User: Here is the target, a bacterial DUF2203 family protein: MNYQHTIHFTLEAANDKLDNIKADIEEMMNLKRKLDQKGFDVYSHSYLGGSGPNGQGAFPEEMEGLINILRRLNDDGVIVKGIDRGLVDFPHLRNNGEEVYLCWKYGEGDINWWHTIPDGFSGRRNISEL

And the starting antibody Fv: VH: EVQLVESGGGLIQPGGSLRLSCAASGLTLRNYFMSWVRQAPGKGLEWVSVIIHKPFTNYADSVKGRFTISRDNSKNTLYLQMNSLRAEDTAVYYCARLGRNNTSWGQGTLVTVSS VL: DIQMTQSPSSLSASVGDRVTITCQASQDSYFPLNWYQQKPGKAPKLLIYDISSLQTGVPSRFSGSGSGTDFTFTISSLQPEDIATYYCQQAGILGATFGQGTRLEIK

A model of the two together, with the target as the first chain:
């Protein structure tokens, strides 16, 4: 089978991971909000307001913090889908062998939703249908 | 005008190493996120690596641990050190500035990994 | 990583035809989506950025639309110089993902 991901979570493991990373997700959202307030475009691939060859700290500390969080989540196998809303997915193998995402948004309790990889957040189904 | 010129490609045996260079003019590399993108013969584009702000770099899973992106700001030059090369690394390698808009690409340099 | 799937993989059309290429992302995200044109032996050229914005100097016959996971690239009236391979690309903070490409040929 050709799976898209090498790290997969059981529902229990995903909920355990979520407990460990909730603070990182909240800080990720906070840092993004601060960058937005500064008018820093995280997708421009250039430094906002760079002023010369040596740039006087033009790279925001908030952007460094954001990158560090995104790397840690990625290394753990957690997929960030939406920074502003704290939306994350956990790769999961159903009993029938189908690769899907367990889906969680900041503010939800334990993981209660999943979706097929192509369906995305809008196609979420209740965990009772897993 | 912005120019990105890649060099250092060639024929190498599996397990070998190469270092690619990308000389930039018309932009100051330190001010941008810079990427390498590759394209195997007859295949699609594949992002390989980005350097954001020292020490922040990132890599595609297929090259992580084998390739290292870096830059020399005094020479305005981007590098890709490729170690433990495999046949599937055979591709044209592009130096690129990617992002929301206002992208720039070099013309590419060919790396062939063959016994 | 977001996987991008383009349809069709290849397509033949006549000059003057309306051409539509689709790109489906493996997951919903807020990351920008771009469209590139690549002619043989050349580097890719950006045509459309941020889903629907036309890059400076690109003819108005090119357009993009979409949301969520489903995106569409359209050439309203195909011209001979539009023979190329077209790629969608999702631009993330820490990298990028390209679709596998759509090769467009003239009948």
């Amino acid at each position: 089978m050709n799976y898209q991901h090498t790290i997969h979570f059981t529902l229990e493991a995903a909920n355990d991971k979520l407990d460990n990373i909730k603070a990182d997700i909240e800080e990720m959202m906070n840092l993004k909000r601060k960058l937005d307030q500064k008018g820093f475009d995280v997708y421009s691939h250039s430094y906002l307001g760079g002023s010369g060859p040596n740039g006087q700290g033009a790279f925001p500390e908030e952007m460094e913090g954001l990158i560090n969080i995104l790397r840690r989540l990625n290394d753990d196998g957690v997929i960030v889908k939406g920074i502003d809303r704290g939306l994350v997915d956990f790769p999961h193998l159903r009993n029938n062998g189908e690769e899907v995402y367990l889906c969680w948004k900041y503010g939800e309790g334990d993981i209660n939703w999943w979706h097929t990889i192509p369906d995305g957040f809008s196609g979420r189904r209740n965990i009772s249908e897993l | 005008e912005v120019q990105l010129v890649e060099s250092g490609g060639g024929l190498i045996q599996p397990g070998g190493s190469l270092r690619l260079s990308c000389a930039a003019s018309g932009l100051t590399l330190r001010n941008y996120f810079m990427s390498w993108v590759r394209q195997a013969p007859g295949k699609g584009l594949e992002w390989v690596s980005v350097i954001i702000h020292k020490p922040f770099t990132n890599y595609a899973d297929s090259v992580k641990g084998r390739f290292t992106i870096s830059r020399d700001n005094s020479k305005n030059t981007l590098y890709l050190q490729m170690n433990s090369l495999r046949a599937e690394d055979t591709a044209v390698y592009y130096c690129a500035r990617l992002g929301r808009n206002n992208t720039s690409w070099g013309q590419g340099t060919l790396v062939t990994v063959s016994s | 990583d977001i996987q991008m799937t383009q349809s069709p993989s290849s397509l033949s059309a006549s000059v003057g035809d309306r051409v539509t290429i689709t790109c489906q992302a493996s997951q919903d995200s807020y990351f920008p989506l771009n469209w590139y044109q690549q002619k043989p032996g050349k580097a890719p050229k950006l045509l459309i950025y941020d889903i629907s914005s036309l890059q400076t100097g690109v003819p108005s016959r090119f357009s993009g639309s979409g949301s969520g996971t489903d995106f569409t690239f359209t050439i309203s009236s195909l011209q001979p110089e539009d023979i190329a391979t077209y790629y969608c690309q999702q631009a993330g903070i820490l990298g990028a993902t390209f679709g596998q490409g759509t090769r467009l040929e003239i009948k």

Where do they meet?

Model: The structures and outcomes described here are all model predictions rather than experimental measurements. HC and LC mark the antibody's heavy and light chains, each numbered sequentially; unprefixed residues are the target's.

The site spans a loop from D41 to Y47, nearby F59, a helix bearing E64, I67, L70 and R71, and a strand around K81. HC N31, F33 and R100 form backbone hydrogen bonds with the loop, and HC R100 adds a salt bridge to D41. HC F56 and LC L94 lie against the helix, while LC I93 reaches both helix and loop.

User: What happens with LC I93→F and LC L94→T?

Model: This mutant ranks far worse. In the template, the best design so far, LC I93 nestles among V42, Y43, L70 and I83, and LC L94 covers I67 and L70. The mutant cannot be placed reliably, so its contacts are unknown. Phenylalanine may crowd this hydrophobic patch, or threonine may cover too little of it.

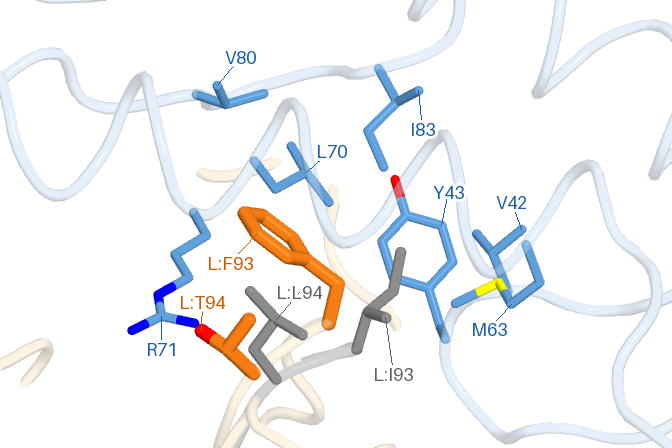
LC I93→F and LC L94→T near V42, Y43, L70 and I83, with old side chains gray, new ones orange and target residues blue. Only one of the repeated predictions is pictured each time, with dashes for its possible hydrogen bonds; the description keeps to bonds found in a majority of the models.

User: And HC N58→P with LC L94→Y?

Model: The pair is predicted to impair binding severely, and no dependable structure emerges. HC N58 only grazes R71 in the template, but proline could distort its CDR-H2 backbone. Tyrosine might also fit poorly where leucine meets I67 and L70.

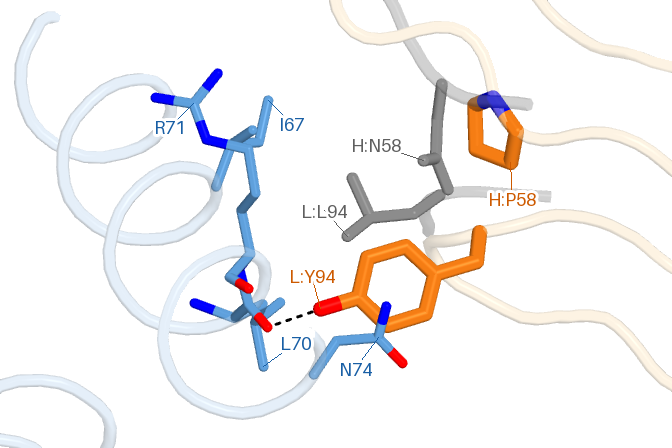
LC L94→Y and HC N58→P with I67, L70, R71 and N74.

User: How about HC R30→S and HC H53→N?

Model: That ranks worse. HC position 30 merely brushes Y47 with either residue. HC H53 rests against both Y47 and F59, whereas the smaller asparagine keeps only Y47, so lost ring contact may contribute.

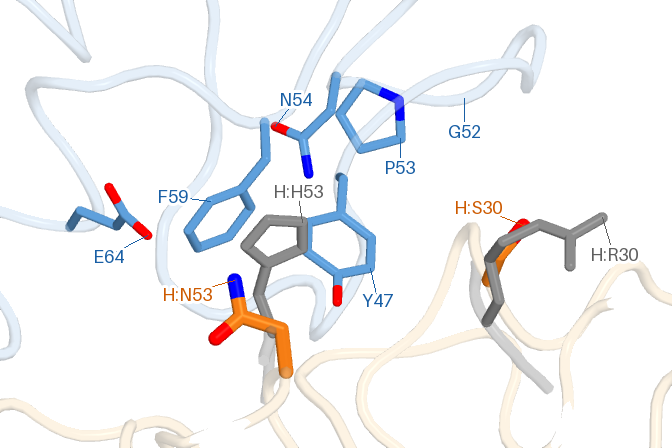
HC H53→N and HC R30→S near Y47, F59 and E64.

User: What if HC H53→N comes with HC G99→V?

Model: The ranking is about the same as the template's. The antibody shifts, and HC N53 leaves the aromatic rings to hydrogen-bond with E64. Valine in CDR-H3 leans on S44, where glycine hardly met the loop. HC N31 and F33 lose their backbone bonds, but new contacts, including HC F33 against I67, may compensate.

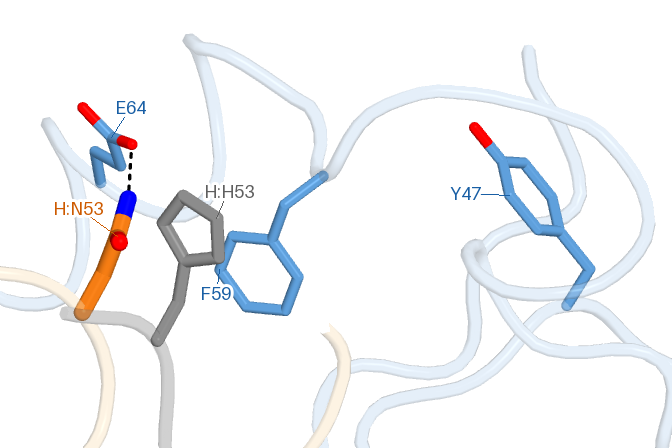
HC H53→N with Y47, F59 and E64.

User: What about HC R30→S with HC F56→S?

Model: Predicted binding is essentially unchanged. HC F56 spreads over E64, I67, N68 and R71, while serine scarcely reaches the helix. HC position 30 stays marginal, and LC L94 gains contact with R71. Despite its broad footprint, the phenyl ring appears dispensable.

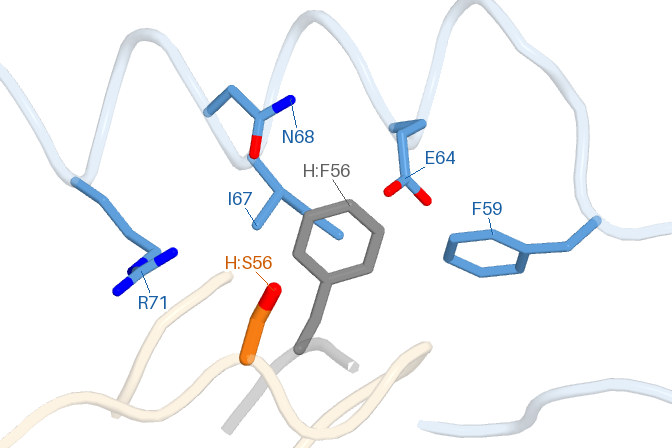
HC F56→S with E64, I67, N68 and R71.

User: And HC N31→D with LC F31→A?

Model: This mutant ranks level with the template. HC D31 retains the bond to Y47, as suits an interaction between backbones, and also meets L48 and G49. In CDR-L1, alanine still contacts Y43, so a large ring seems unnecessary there.

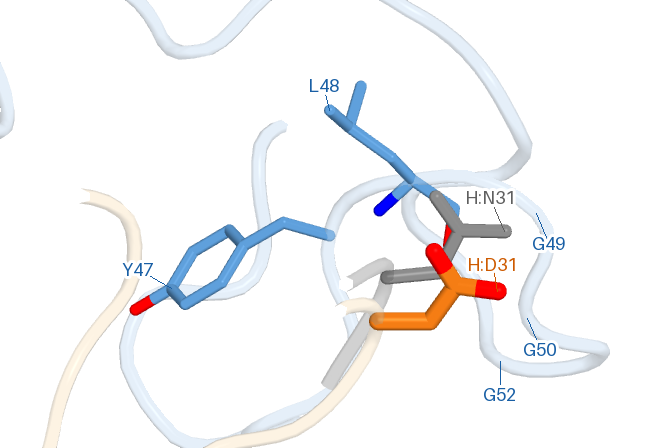
HC N31→D beside Y47, L48 and G49.

User: How do HC F56→K and LC D28→Q fare?

Model: They are predicted to impair binding. Lysine trades the ring's broad helix contact for a hydrogen bond to N68. Since serine is tolerated, the added positive charge near R71 is a likelier problem than the missing ring. However, LC position 28, though peripheral before and after, sheds a negative charge near K81, and LC G92 loses its hydrogen bond to H45.

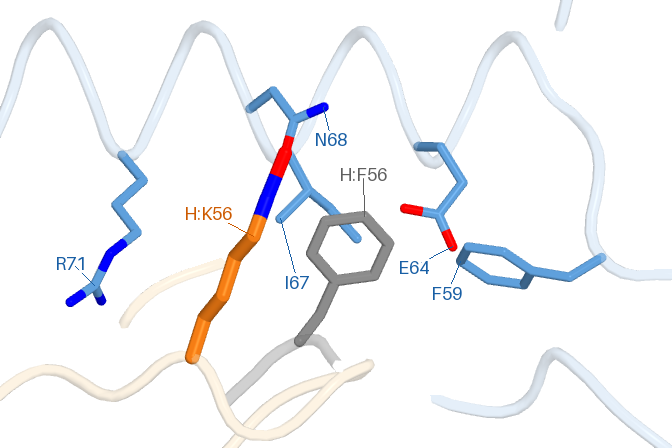
HC F56→K with E64, I67, N68 and R71.

User: What of HC Y32→P and HC F56→L?

Model: The mutant ranks worse. Proline gives up tyrosine's contact with S46, and neighboring HC N31 loses its backbone bond to Y47, suggesting that CDR-H1 is distorted. Leucine keeps only I67, though the serine mutant holds its rank with less.

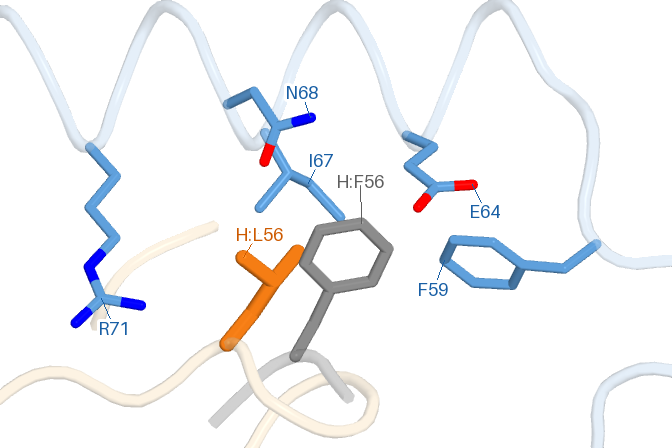
HC F56→L with E64, I67, N68 and R71.

User: And HC G99→N with LC I93→K?

Model: Predicted binding is heavily impaired, with no trustworthy placement on the target. Lysine would bring a charge into the hydrophobic surroundings of LC I93, a plausible cause. HC G99 only skims Y43 and H45, but asparagine's share cannot be separated out.

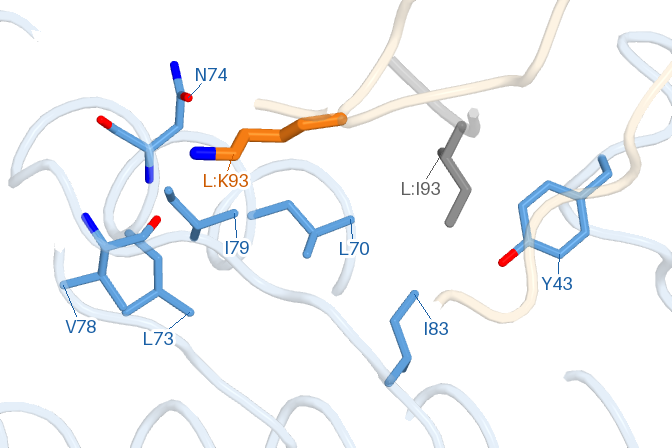
LC I93→K near Y43, L70 and I83, with the mutant overlaid on the template's pose.

User: What do HC R30→L and HC F56→E do?

Model: They are predicted to improve binding, and this mutant becomes the template. HC L30 makes a backbone hydrogen bond to Y47, which arginine only brushed. HC E56 lies against I67 and R71, where its charge may complement the arginine, although it also sits close to the like-charged E64. HC K54 now meets E64, and HC Y32 reaches G50. Neither substitution can take sole credit.

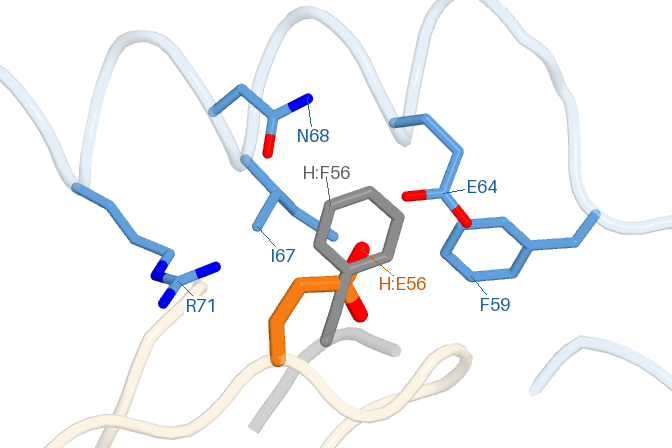
HC F56→E with E64, I67, N68 and R71.

User: What about HC N102→T and LC G95→L?

Model: This ranks far worse than the new template. HC N102 lightly touches S51 and G52, and LC G95 grazes H45; neither replacement holds a lasting contact. HC N31, Y32 and H53 lose contacts along Y47 to G50, despite a new salt bridge from HC E56 to R71. The effect looks indirect, perhaps because CDR-L3 needs glycine's flexibility.

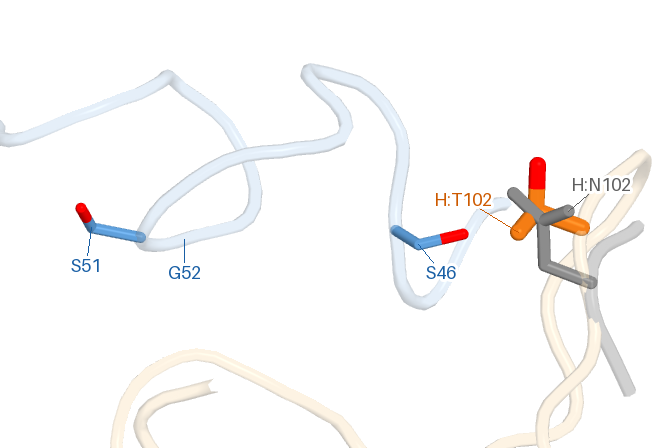
HC N102→T with S46, S51 and G52.

User: And LC Y30→E with LC L94→E?

Model: The ranking hardly moves. LC E30 swaps a faint contact with Y43 for a salt bridge to R85 and a backbone bond to K81. LC E94 keeps I67, gives up L70 and forms a salt bridge with R71. Meanwhile HC L30 and N31 lose hydrogen bonds to Y47 and L48, possibly cancelling the gains.

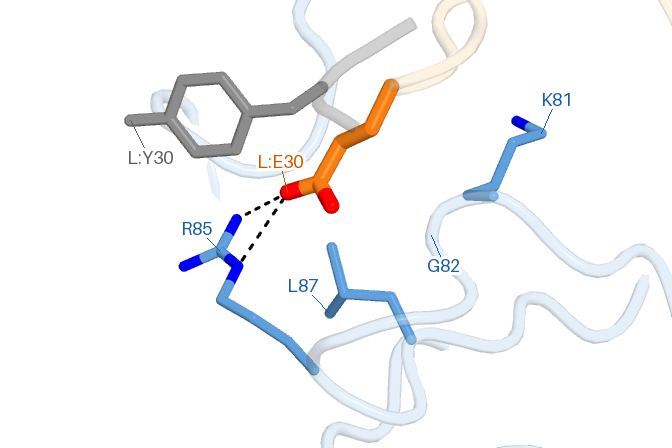
LC Y30→E with K81, G82 and R85.

User: What happens with HC L30→S and HC E56→F?

Model: The mutant ranks worse. Serine loses the backbone bond to Y47, and its CDR-H1 neighbors let go of L48 and G50. The restored phenylalanine holds I67 but not R71. This supports the leucine and glutamate pair without showing which matters more.

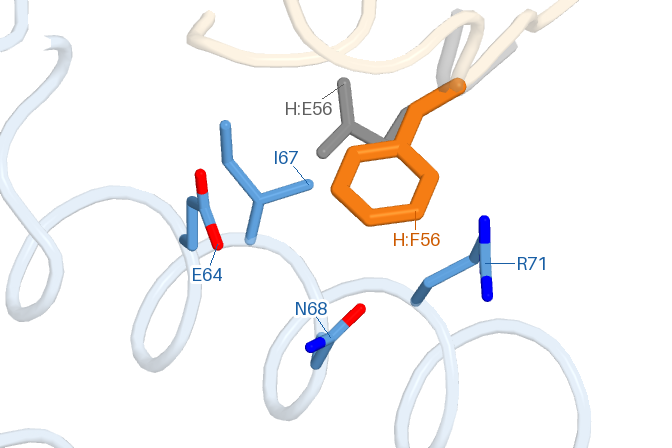
HC E56→F with E64, I67, N68 and R71.

User: How about HC R100→K and LC A91→L?

Model: This pair ranks better and is carried into the template. Lysine preserves the salt bridge to D41 and lies along Y43, though arginine's backbone bond to Y43 disappears. LC A91 hardly reaches the target, whereas leucine presses against H45, and LC Y30 settles onto Y43. Fuller coverage of the loop may outweigh lost contacts with L48, M63 and I83.

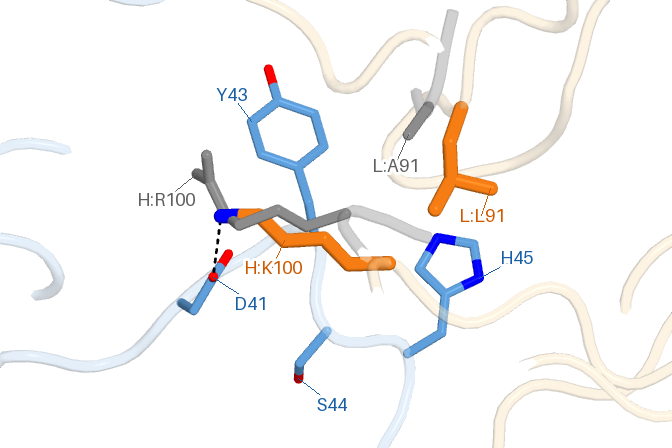
HC R100→K and LC A91→L with D41, Y43, S44 and H45.

User: What about HC H53→M with HC K54→Y?

Model: They are predicted to impair binding sharply. Methionine keeps F59 but loses both the ring contact and the backbone hydrogen bond with Y47. Tyrosine finds no stable partner where lysine meets the oppositely charged E64. HC E56 gains a salt bridge to R71 but leaves I67. Either substitution could be loosening CDR-H2.

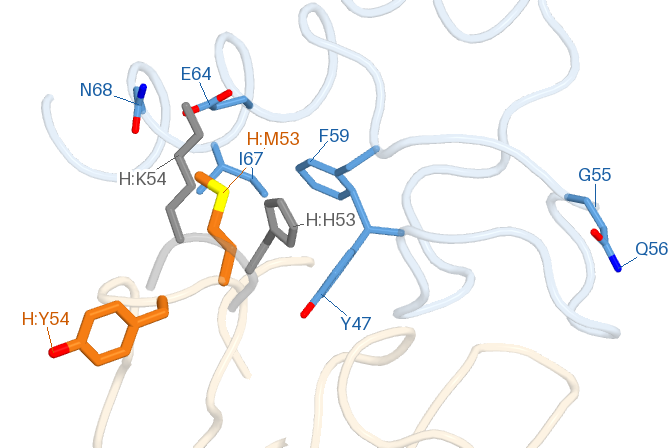
HC H53→M and HC K54→Y with Y47, F59, E64 and I67.

User: And HC G99→V with LC F31→D?

Model: That ranks worse. Valine, like glycine, only skirts the loop. Aspartate makes closer contact with Y43 than phenylalanine does, including a hydrogen bond, while LC Y30 loses its hold there. The contacts do not clearly explain the decline.

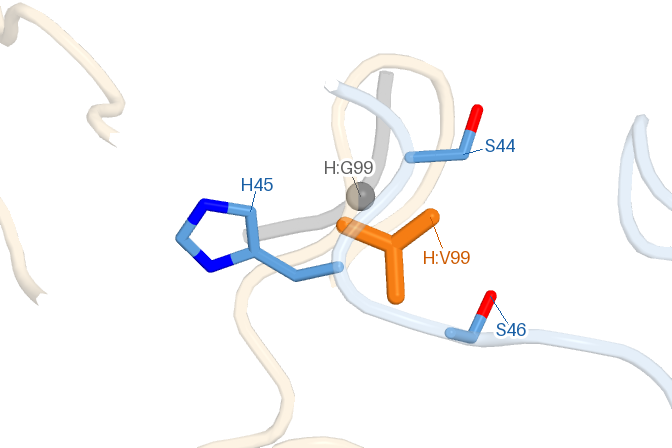
HC G99→V with S44, H45 and S46.

User: Which design ranks best overall?

Model: The one carrying HC R30→L, HC F56→E, HC R100→K and LC A91→L. It ranks far better than the start, with moderate confidence in its predicted interface.

Its sequence is: VH: EVQLVESGGGLIQPGGSLRLSCAASGLTLLNYFMSWVRQAPGKGLEWVSVIIHKPETNYADSVKGRFTISRDNSKNTLYLQMNSLRAEDTAVYYCARLGKNNTSWGQGTLVTVSS VL: DIQMTQSPSSLSASVGDRVTITCQASQDSYFPLNWYQQKPGKAPKLLIYDISSLQTGVPSRFSGSGSGTDFTFTISSLQPEDIATYYCQQLGILGATFGQGTRLEIK

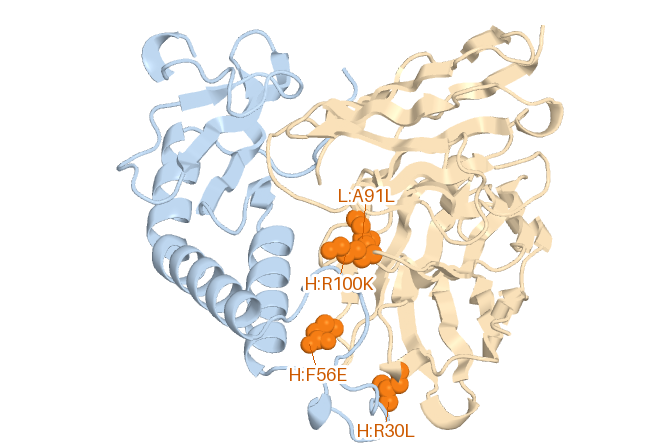
The final complex, with the target pale blue, the antibody pale orange and side chains that differ from the start as orange spheres.

User: So what does this target want from a binder?

Model: The predictions favor close coverage of the D41 to Y47 loop, with backbone hydrogen bonds from HC positions 30, 31 and 33, a positive side chain at HC 100 for D41, and leucine at LC 91 against H45. They favor histidine at HC 53 beside Y47 and F59, and an aliphatic residue at LC 93 against V42, Y43 and L70.

Along the helix, they favor lysine at HC 54 near E64 and glutamate at HC 56 near R71, paired with leucine at HC 30. Leucine suits LC 94, though glutamate is tolerated. Extra salt bridges alone do not ensure a better rank.

Mutants with phenylalanine or lysine at LC 93, threonine or tyrosine at LC 94, leucine at LC 95, lysine at HC 56, or proline at HC 32 or 58 all rank worse. These are choices to avoid provisionally, since each comes with a second substitution that may share the blame.